The target, prephenate dehydratase from a Lachnospiraceae bacterium (possibly a single domain of it): MLNRIAYCGVEGAFAHIVAKKLFPDDIYVSFASFKEAYDAVVSGECERAVLPVENSYAGKVKDVVNLLDTGKLSVEGTYSFPIVQNLLGIRGSRLSDIKTVISHPKALEQCDNYIKRRGYRVTESSNTAVAAKEVLDKQDMSFAAIASLETAARYGLKVLEEKINERDDNTTTFAVVSNIKEEKEN

The starting design, a minibinder of 63 residues: QRYEFDFSMFDEDMLRLYLEVLDLFEEKGLDKKIRNFRDVTKSSKSRKEVYEYMKRVYEEAKQ

Folding the sequences together gives this model.
Amino acid sequence: MLNRIAYCGVEGAFAHIVAKKLFPDDIYVSFASFKEAYDAVVSGECERAVLPVENSYAGKVKDVVNLLDTGKLSVEGTYSFPIVQNLLGIRGSRLSDIKTVISHPKALEQCDNYIKRRGYRVTESSNTAVAAKEVLDKQDMSFAAIASLETAARYGLKVLEEKINERDDNTTTFAVVSNIKEEKEN
Amino acid sequence: QRYEFDFSMFDEDMLRLYLEVLDLFEEKGLDKKIRNFRDVTKSSKSRKEVYEYMKRVYEEAKQ
Repeated sequence: MLNRIAYCGVEGAFAHIVAKKLFPDDIYVSFASFKEAYDAVVSGECERAVLPVENSYAGKVKDVVNLLDTGKLSVEGTYSFPIVQNLLGIRGSRLSDIKTVISHPKALEQCDNYIKRRGYRVTESSNTAVAAKEVLDKQDMSFAAIASLETAARYGLKVLEEKINERDDNTTTFAVVSNIKEEKEN
Repeated sequence: QRYEFDFSMFDEDMLRLYLEVLDLFEEKGLDKKIRNFRDVTKSSKSRKEVYEYMKRVYEEAKQ
């Protein structure tokens, strides 16, 4: 009865979160690439995969769309997960202390209007978790990271302002794929 | 040799409560309680156990 749910990314990635929400009692298996996660379902190593297909800002995830177009697996359904970016500082800092924000280029892009309005300097990081760690390690009240509430909790950072990405419709849509073919009837 | 705590099991309400506890500890000058709070949340085996624990900690710190 326990199924294996493939996803791509590290533990705590959005795909992992989606897999846990949809299949709370199953086993989650991480793969290094979308293709490897997809192929794990094709081979029967995993029963399902949770793969991102589109982000409302970045558009289609071409590698995953190409995999789905092969037709080797059926799409059971889709799930949209809102992407929310938050301004995170060290404990003790205030919003008025912040001069520089650190994050992944995509997160900075999603928050561009906010950053420009505040007049912050920007520093790019390889991902939002690394950015949060850098802010934690610096122990400098003038630096903030842009990342998720989960990242704030993970690194014990203070949320200085929530939802600083400017549009409410920032979502990533995930497809759930399996070997099971299904024809829908309304 | 500890496993990293998996906040991805937290729904938004749990994440907010966790962060609210940390904020409350800071406000009340109870920063030394943060490590134990994290250790207990890391050792819990279920979402329900973690949520109930955090609620108790929040109410106790709030007075």

In the starting model, the binder's first helix lay across target residues L149, A152 and A153, with salt bridges to target R91 and E162. The loop preceding that helix reached target I17, K20, E150 and R154. All the structures and binding outcomes that follow came from computation, and none was measured.

## Step 1: L19→Y

Binder L19, in the first helix, rested against target L149, A152 and A153. Swapping it for tyrosine was predicted to diminish binding sharply. The variant could not be placed on the target with confidence. Two alanines offer a shallow surface close to the target's backbone, which probably accommodated leucine but left no room for a long, rigid ring. L19 stayed.

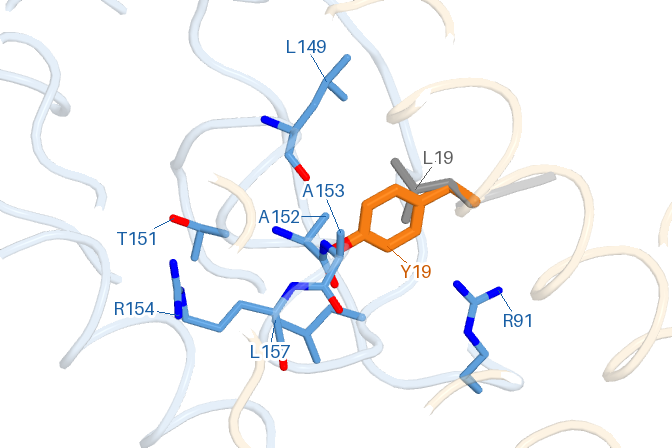
L19→Y laid onto the earlier pose near target R91, L149, A152 and A153, with the old side chain gray, the new one orange and target residues blue. In every panel, a dashed line is a polar contact in that particular model; some don't hold up in repeat predictions, and the text doesn't count them.

## Step 2: R47→V

Binder R47, in the third helix, had no lasting contact with the target. The valine variant ranked better and became the working design.

V47 made no steady contact either, but binder D6 gained a salt bridge to target R154, and binder R38 gained hydrogen bonds to the backbone of target A153 and R154. The benefit may therefore have been indirect, through a small adjustment in how the binder sat.

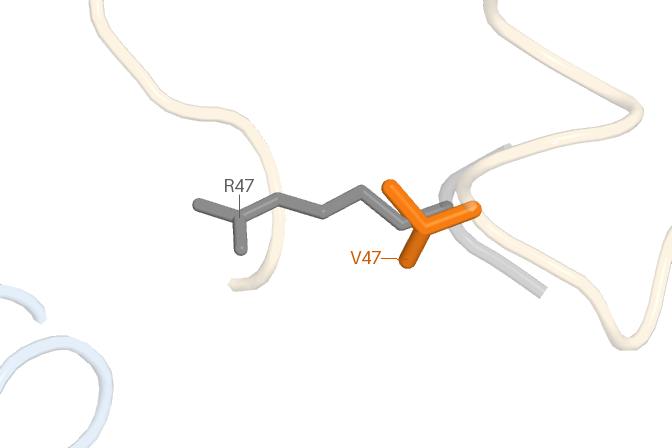
R47→V, with no target residue near enough to be drawn.

## Step 3: S8→E/M9→R/D13→E

In the binder's loop, S8 formed a hydrogen bond from its backbone to target K20, and M9 leaned on the same lysine. D13, in the first helix, had no regular partner on the target. Together the swaps were expected to enhance affinity, and all three were carried forward.

E8 formed a salt bridge with K20. R9 lay against target K20, P24 and Y28, hydrogen bonding to Y28 and the backbone of P24. The backbone of binder F10 also bonded to target K21, and binder D6 was no longer close to the like charge of target E150. Since E13 remained unengaged, the loop swaps were the likelier contributors, although neither was tested alone.

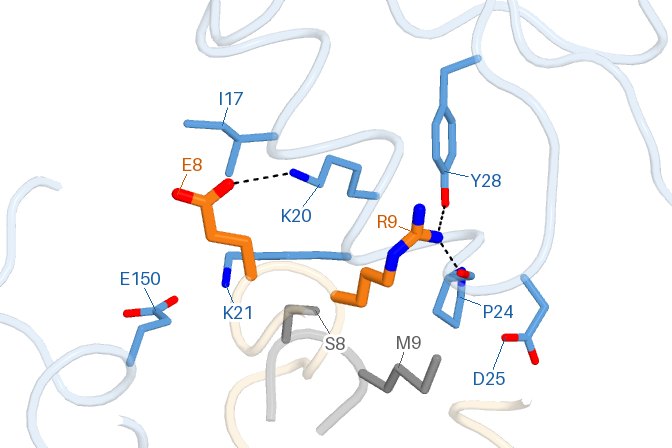
S8→E/M9→R among target I17, K20, K21, P24 and Y28.

## Step 4: R56→E

Binder R56 sat in the third helix without steadily touching the target. Reversing its charge gave a design that was superior by the score, and the swap was kept. E56 found no target partner, so the contacts did not explain the gain. A change in the binder's overall charge balance was one possibility.

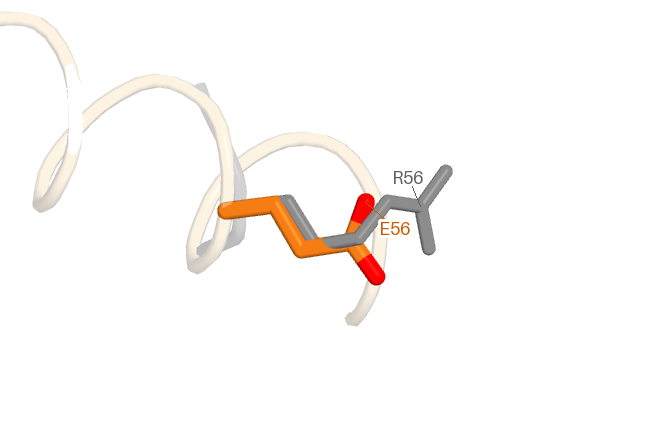
R56→E, with no target residue within drawing distance.

## Step 5: Y18→M

Binder Y18, in the first helix, covered target A153. Methionine here was expected to reduce affinity greatly, and the working design kept its tyrosine. No reliable pose emerged for the variant. A flat ring may have provided a firm lid over the small alanine, or braced the binder itself, in a way that a flexible chain could not.

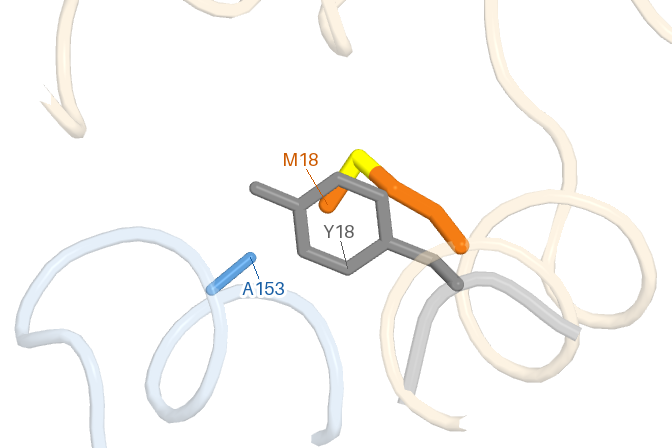
Y18→M beside target A153.

## Step 6: E12→Q

Binder E12, in the first helix, lay near another negative charge, target E162. With neutral glutamine in its place, the design ranked far worse and was set aside.

Q12 only grazed target I17 and L149. In the loop, binder E8 left target I17 and approached the like charge of E150, while binder R9 lost its packing against K20 and its hydrogen bond to Y28. Relieving one repulsion apparently unsettled the neighboring loop in this sequence.

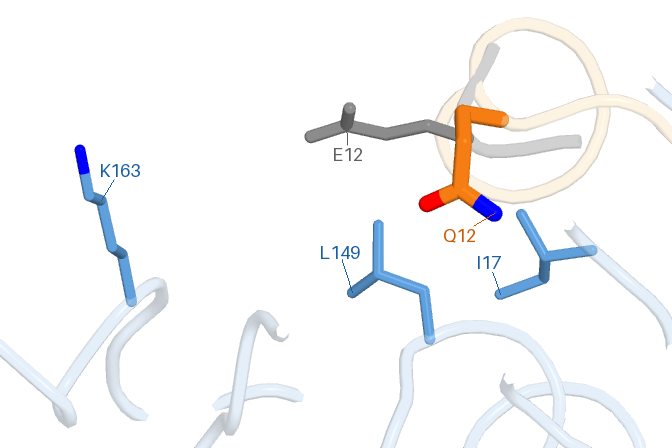
E12→Q with target I17, L149 and K163.

## Step 7: E8→D/R9→Q/L22→M/V47→A

Binder E8 engaged target I17, K20 and K21, and R9 engaged K20, P24 and Y28. Binder L22 rested on target R91, while V47 by now touched target P24 and D25. The combination was predicted to diminish binding severely and was not adopted.

The pose shifted. D8 made only a backbone hydrogen bond to K20, Q9 and A47 had no stable contacts, and M22 just brushed R91. The salt bridge from binder D6 to K20 also disappeared. The shorter loop side chains plausibly lacked reach, but the loss could not be assigned to one swap.

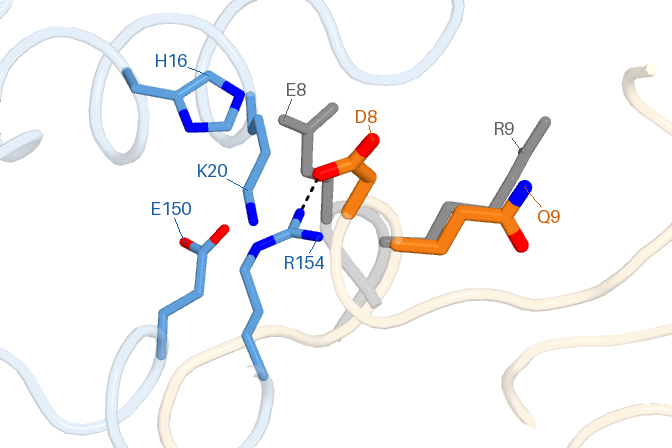
E8→D/R9→Q near target H16, K20, E150 and R154, with the old binder laid onto the new pose.

## Step 8: E8→A/R9→Q/E12→D/R16→K

Binder E8 and R9 held the target around K20 and P24. In the first helix, E12 lay near target E162, and R16 formed a salt bridge with it. This variant was far inferior by the score, leaving the working design unchanged.

The binder moved, and Q9, D12 and K16 were all left without steady partners. The backbone of A8 bonded to target E150, while binder F10 and V47 lost their holds. Removing the charged pair at positions 8 and 9 may have freed the loop to slide.

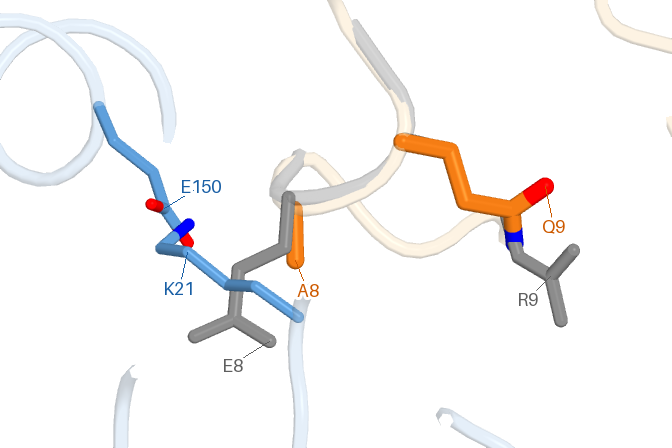
E8→A/R9→Q near target K21 and E150, with the old binder superimposed on the new pose.

## Step 9: Y3→W/E8→Q/F10→L/D23→E

In the binder's loop, Y3 skimmed target P24 and D25, E8 paired with K20, and the backbone of F10 bonded to K21. Binder D23, in the first helix, paired with target R91. The swaps were expected to reduce affinity substantially, and none was kept.

W3 and L10 made no lasting contact. Q8 lay against target G12, I17 and E150, without the bridge to K20. E23 only grazed R91 and K158, and binder L22 came off R91. Losing salt bridges in two separate parts of the site probably contributed.

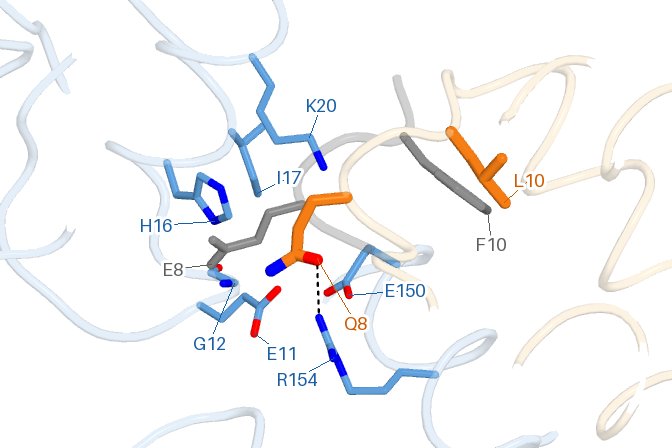
E8→Q/F10→L with target G12, I17, K20 and E150.

## Step 10: Y3→K/E8→Q/E26→R

Binder Y3 lightly touched target P24 and D25, and E8 bridged to K20. Binder E26, in the first helix, paired with target R91 and K158 and bonded to the backbone of G92. The variant ranked far worse and was dropped.

No trustworthy pose was obtained. Each swap made the binder more positive, and R26 would have faced two basic residues, so repulsion was a reasonable but unproven explanation.

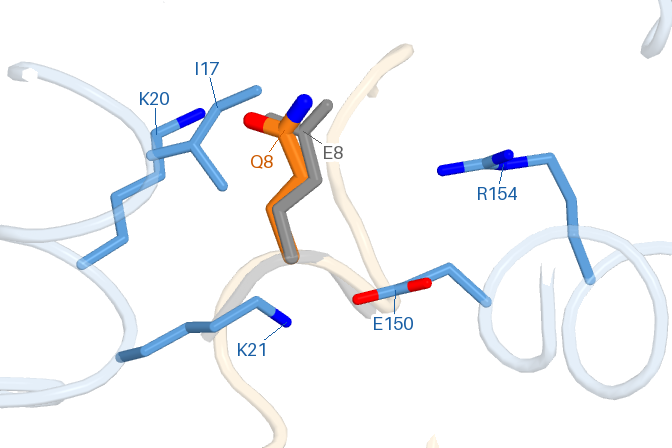
E8→Q laid onto the earlier pose, among target I17, K20, K21, E150 and R154.

## Step 11: F10→L/E12→Q/R16→K/I34→M

Binder F10 bonded through its backbone to target K21, and E12 lay near target E162. Binder R16 paired with E162 but was also close to the positive target K163. I34, in the second helix, had no steady contact. This set was predicted to boost binding and entered the working design.

L10 preserved the backbone bond. K16 kept the bridge to E162 and settled against target L149, no longer close to K163. Q12 brushed L149, and M34 brushed target R91. Binder K42 gained a hydrogen bond to the backbone of target R154, while D6 lost its bridge to that residue.

Three of these swaps had appeared in poorly ranked variants, including E12→Q on its own. Their effects evidently depended on the surrounding sequence, perhaps because positions 12 and 16, one helical turn apart, shared a charged environment.

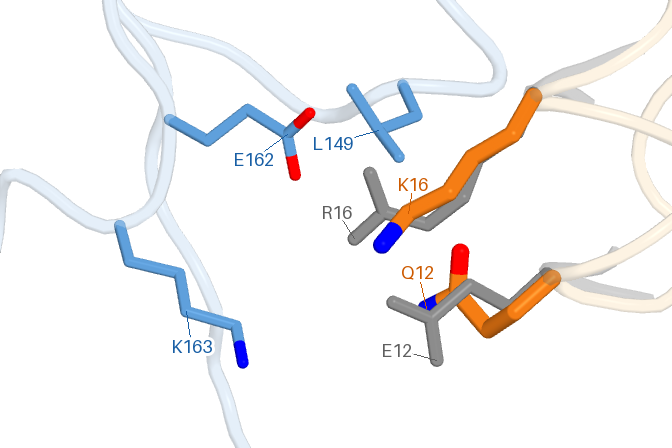
R16→K/E12→Q beside target L149, E162 and K163.

## Step 12: D6→N/F7→Y/R38→E/K42→R

Binder D6 paired with target K20, and F7 lay over A153 and R154. From the binder's second helix, R38 bonded to the backbone of both A153 and R154, and K42 to that of R154. The result was markedly inferior by the score and was not retained.

Y7 and R42 kept their predecessors' contacts, but N6 merely skimmed target R154, and E38 target G156. Binder R9 and L10 also lost hydrogen bonds. Asparagine cannot form a salt bridge, and glutamate cannot donate hydrogen bonds to backbone carbonyls, making those two swaps the likelier causes.

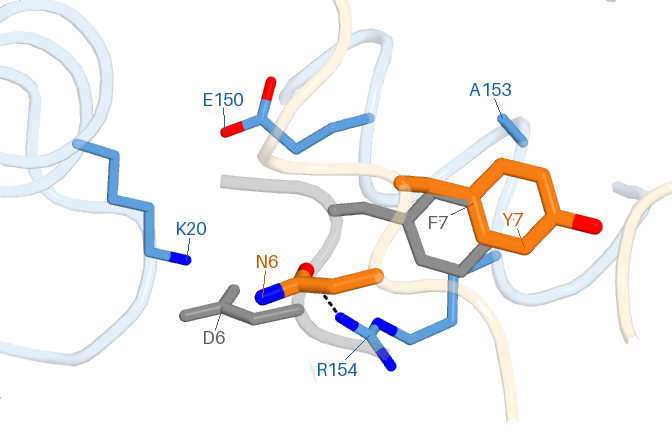
F7→Y/D6→N with target K20, E150, A153 and R154.

## Step 13: F7→M

Binder F7 presented its ring to target A153 and R154. Methionine was expected to reduce affinity, so phenylalanine remained.

M7 touched the same two residues, and binder Q12 gained a hydrogen bond to target E150. However, binder E8 lost its backbone bond to K21, and V47 left P24. The rigid ring may have helped position the loop as well as covering the target surface.

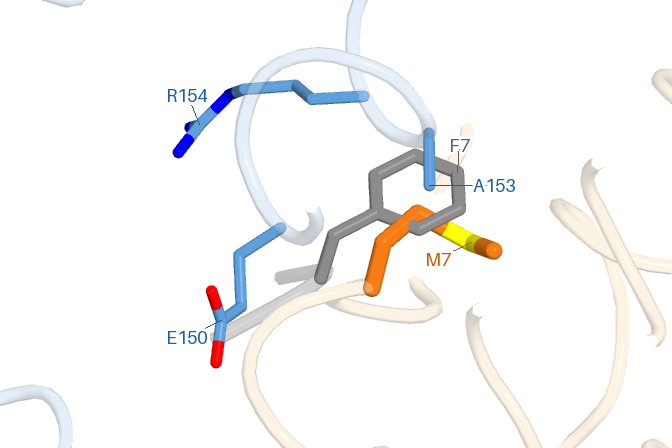
F7→M against target E150, A153 and R154.

## Step 14: R9→L/L10→I/L15→F

Binder R9 lay along target K20 and P24, bonded to the P24 backbone and by now paired with D25. L10 bonded to target K21, and L15, in the first helix, rested on target L149 and E150. These swaps were predicted to diminish binding greatly and were discarded.

The variant had no dependable pose from which to read contacts. Leucine could not have supplied the polar bonds of R9, and branched I10 or bulky F15 may have added strain.

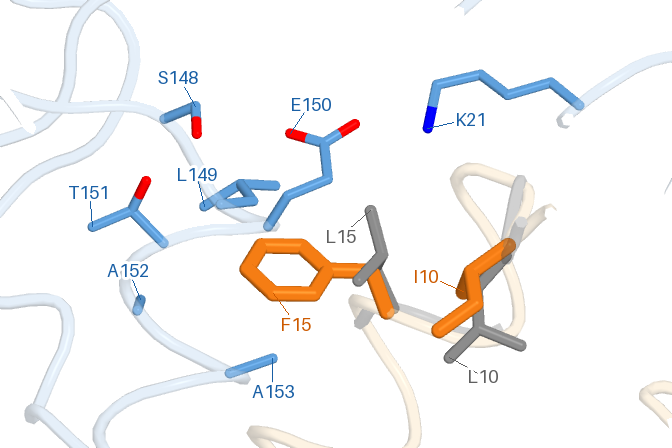
L15→F/L10→I laid onto the earlier pose, near target K21, L149, E150 and A153.

## Step 15: E8→Y/D23→S/S46→E

Binder E8 and D23 formed salt bridges with target K20 and R91, respectively. S46, in the loop before the third helix, lightly touched target D25. The variant ranked far worse, and the working design stood.

Y8 spread over target I17, K20, E150 and R154, S23 scarcely reached R91, and E46 had no steady partner. Binder R9 and R38 each lost a hydrogen bond to the target's backbone. The broader packing of tyrosine apparently did not repay the lost charge pairs.

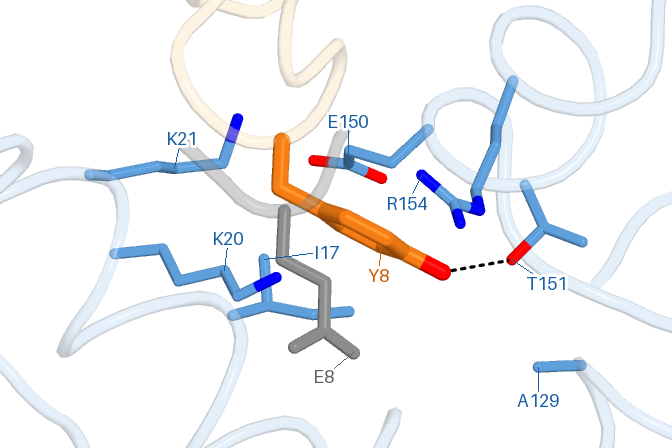
E8→Y among target I17, K20, K21, E150 and R154.

## The resulting design

The best design overall came from step 11: QRYEFDFERLDQEMLKLYLEVLDLFEEKGLDKKMRNFRDVTKSSKSVKEVYEYMKEVYEEAKQ

It carried S8→E/M9→R/F10→L/E12→Q/D13→E/R16→K/I34→M/R47→V/R56→E. It ranked far better than the starting design, and its interface was predicted with confidence.

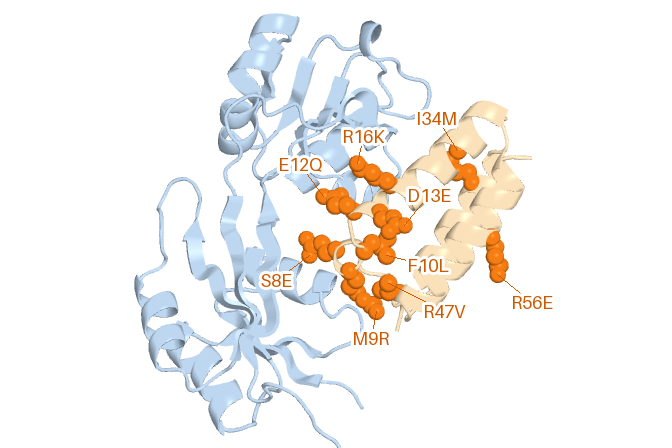
The whole final complex, with the target pale blue, the binder pale orange and side chains that differ from the start as orange spheres.

The predictions favored a binder with a closely fitted nonpolar center. Binder L15 and L19, with the rings of F7 and Y18, covered the target helix around L149 and A153. Single swaps argued against enlarging L19 to tyrosine or replacing either ring with methionine.

Around that center, the favored designs matched the target's charges. Acidic D6 and E8 faced target K20, and acidic D23 and E26 faced R91, with L22 packed alongside. A long, basic R9 reached target P24 and D25, and a basic residue at position 16 met E162. The hydrogen bond donors R38 and K42 held the target's backbone at A153 and R154, while nonpolar V47 rested on P24.

The changes to avoid, by these predictions, were those that disturbed this polar rim. Every variant that replaced E8 or D23, or reversed the charge of E26 or R38, ranked far worse, although each carried other swaps too. Positions 10, 12 and 16 were best judged in combination, since the same swaps there appeared in both better and worse designs.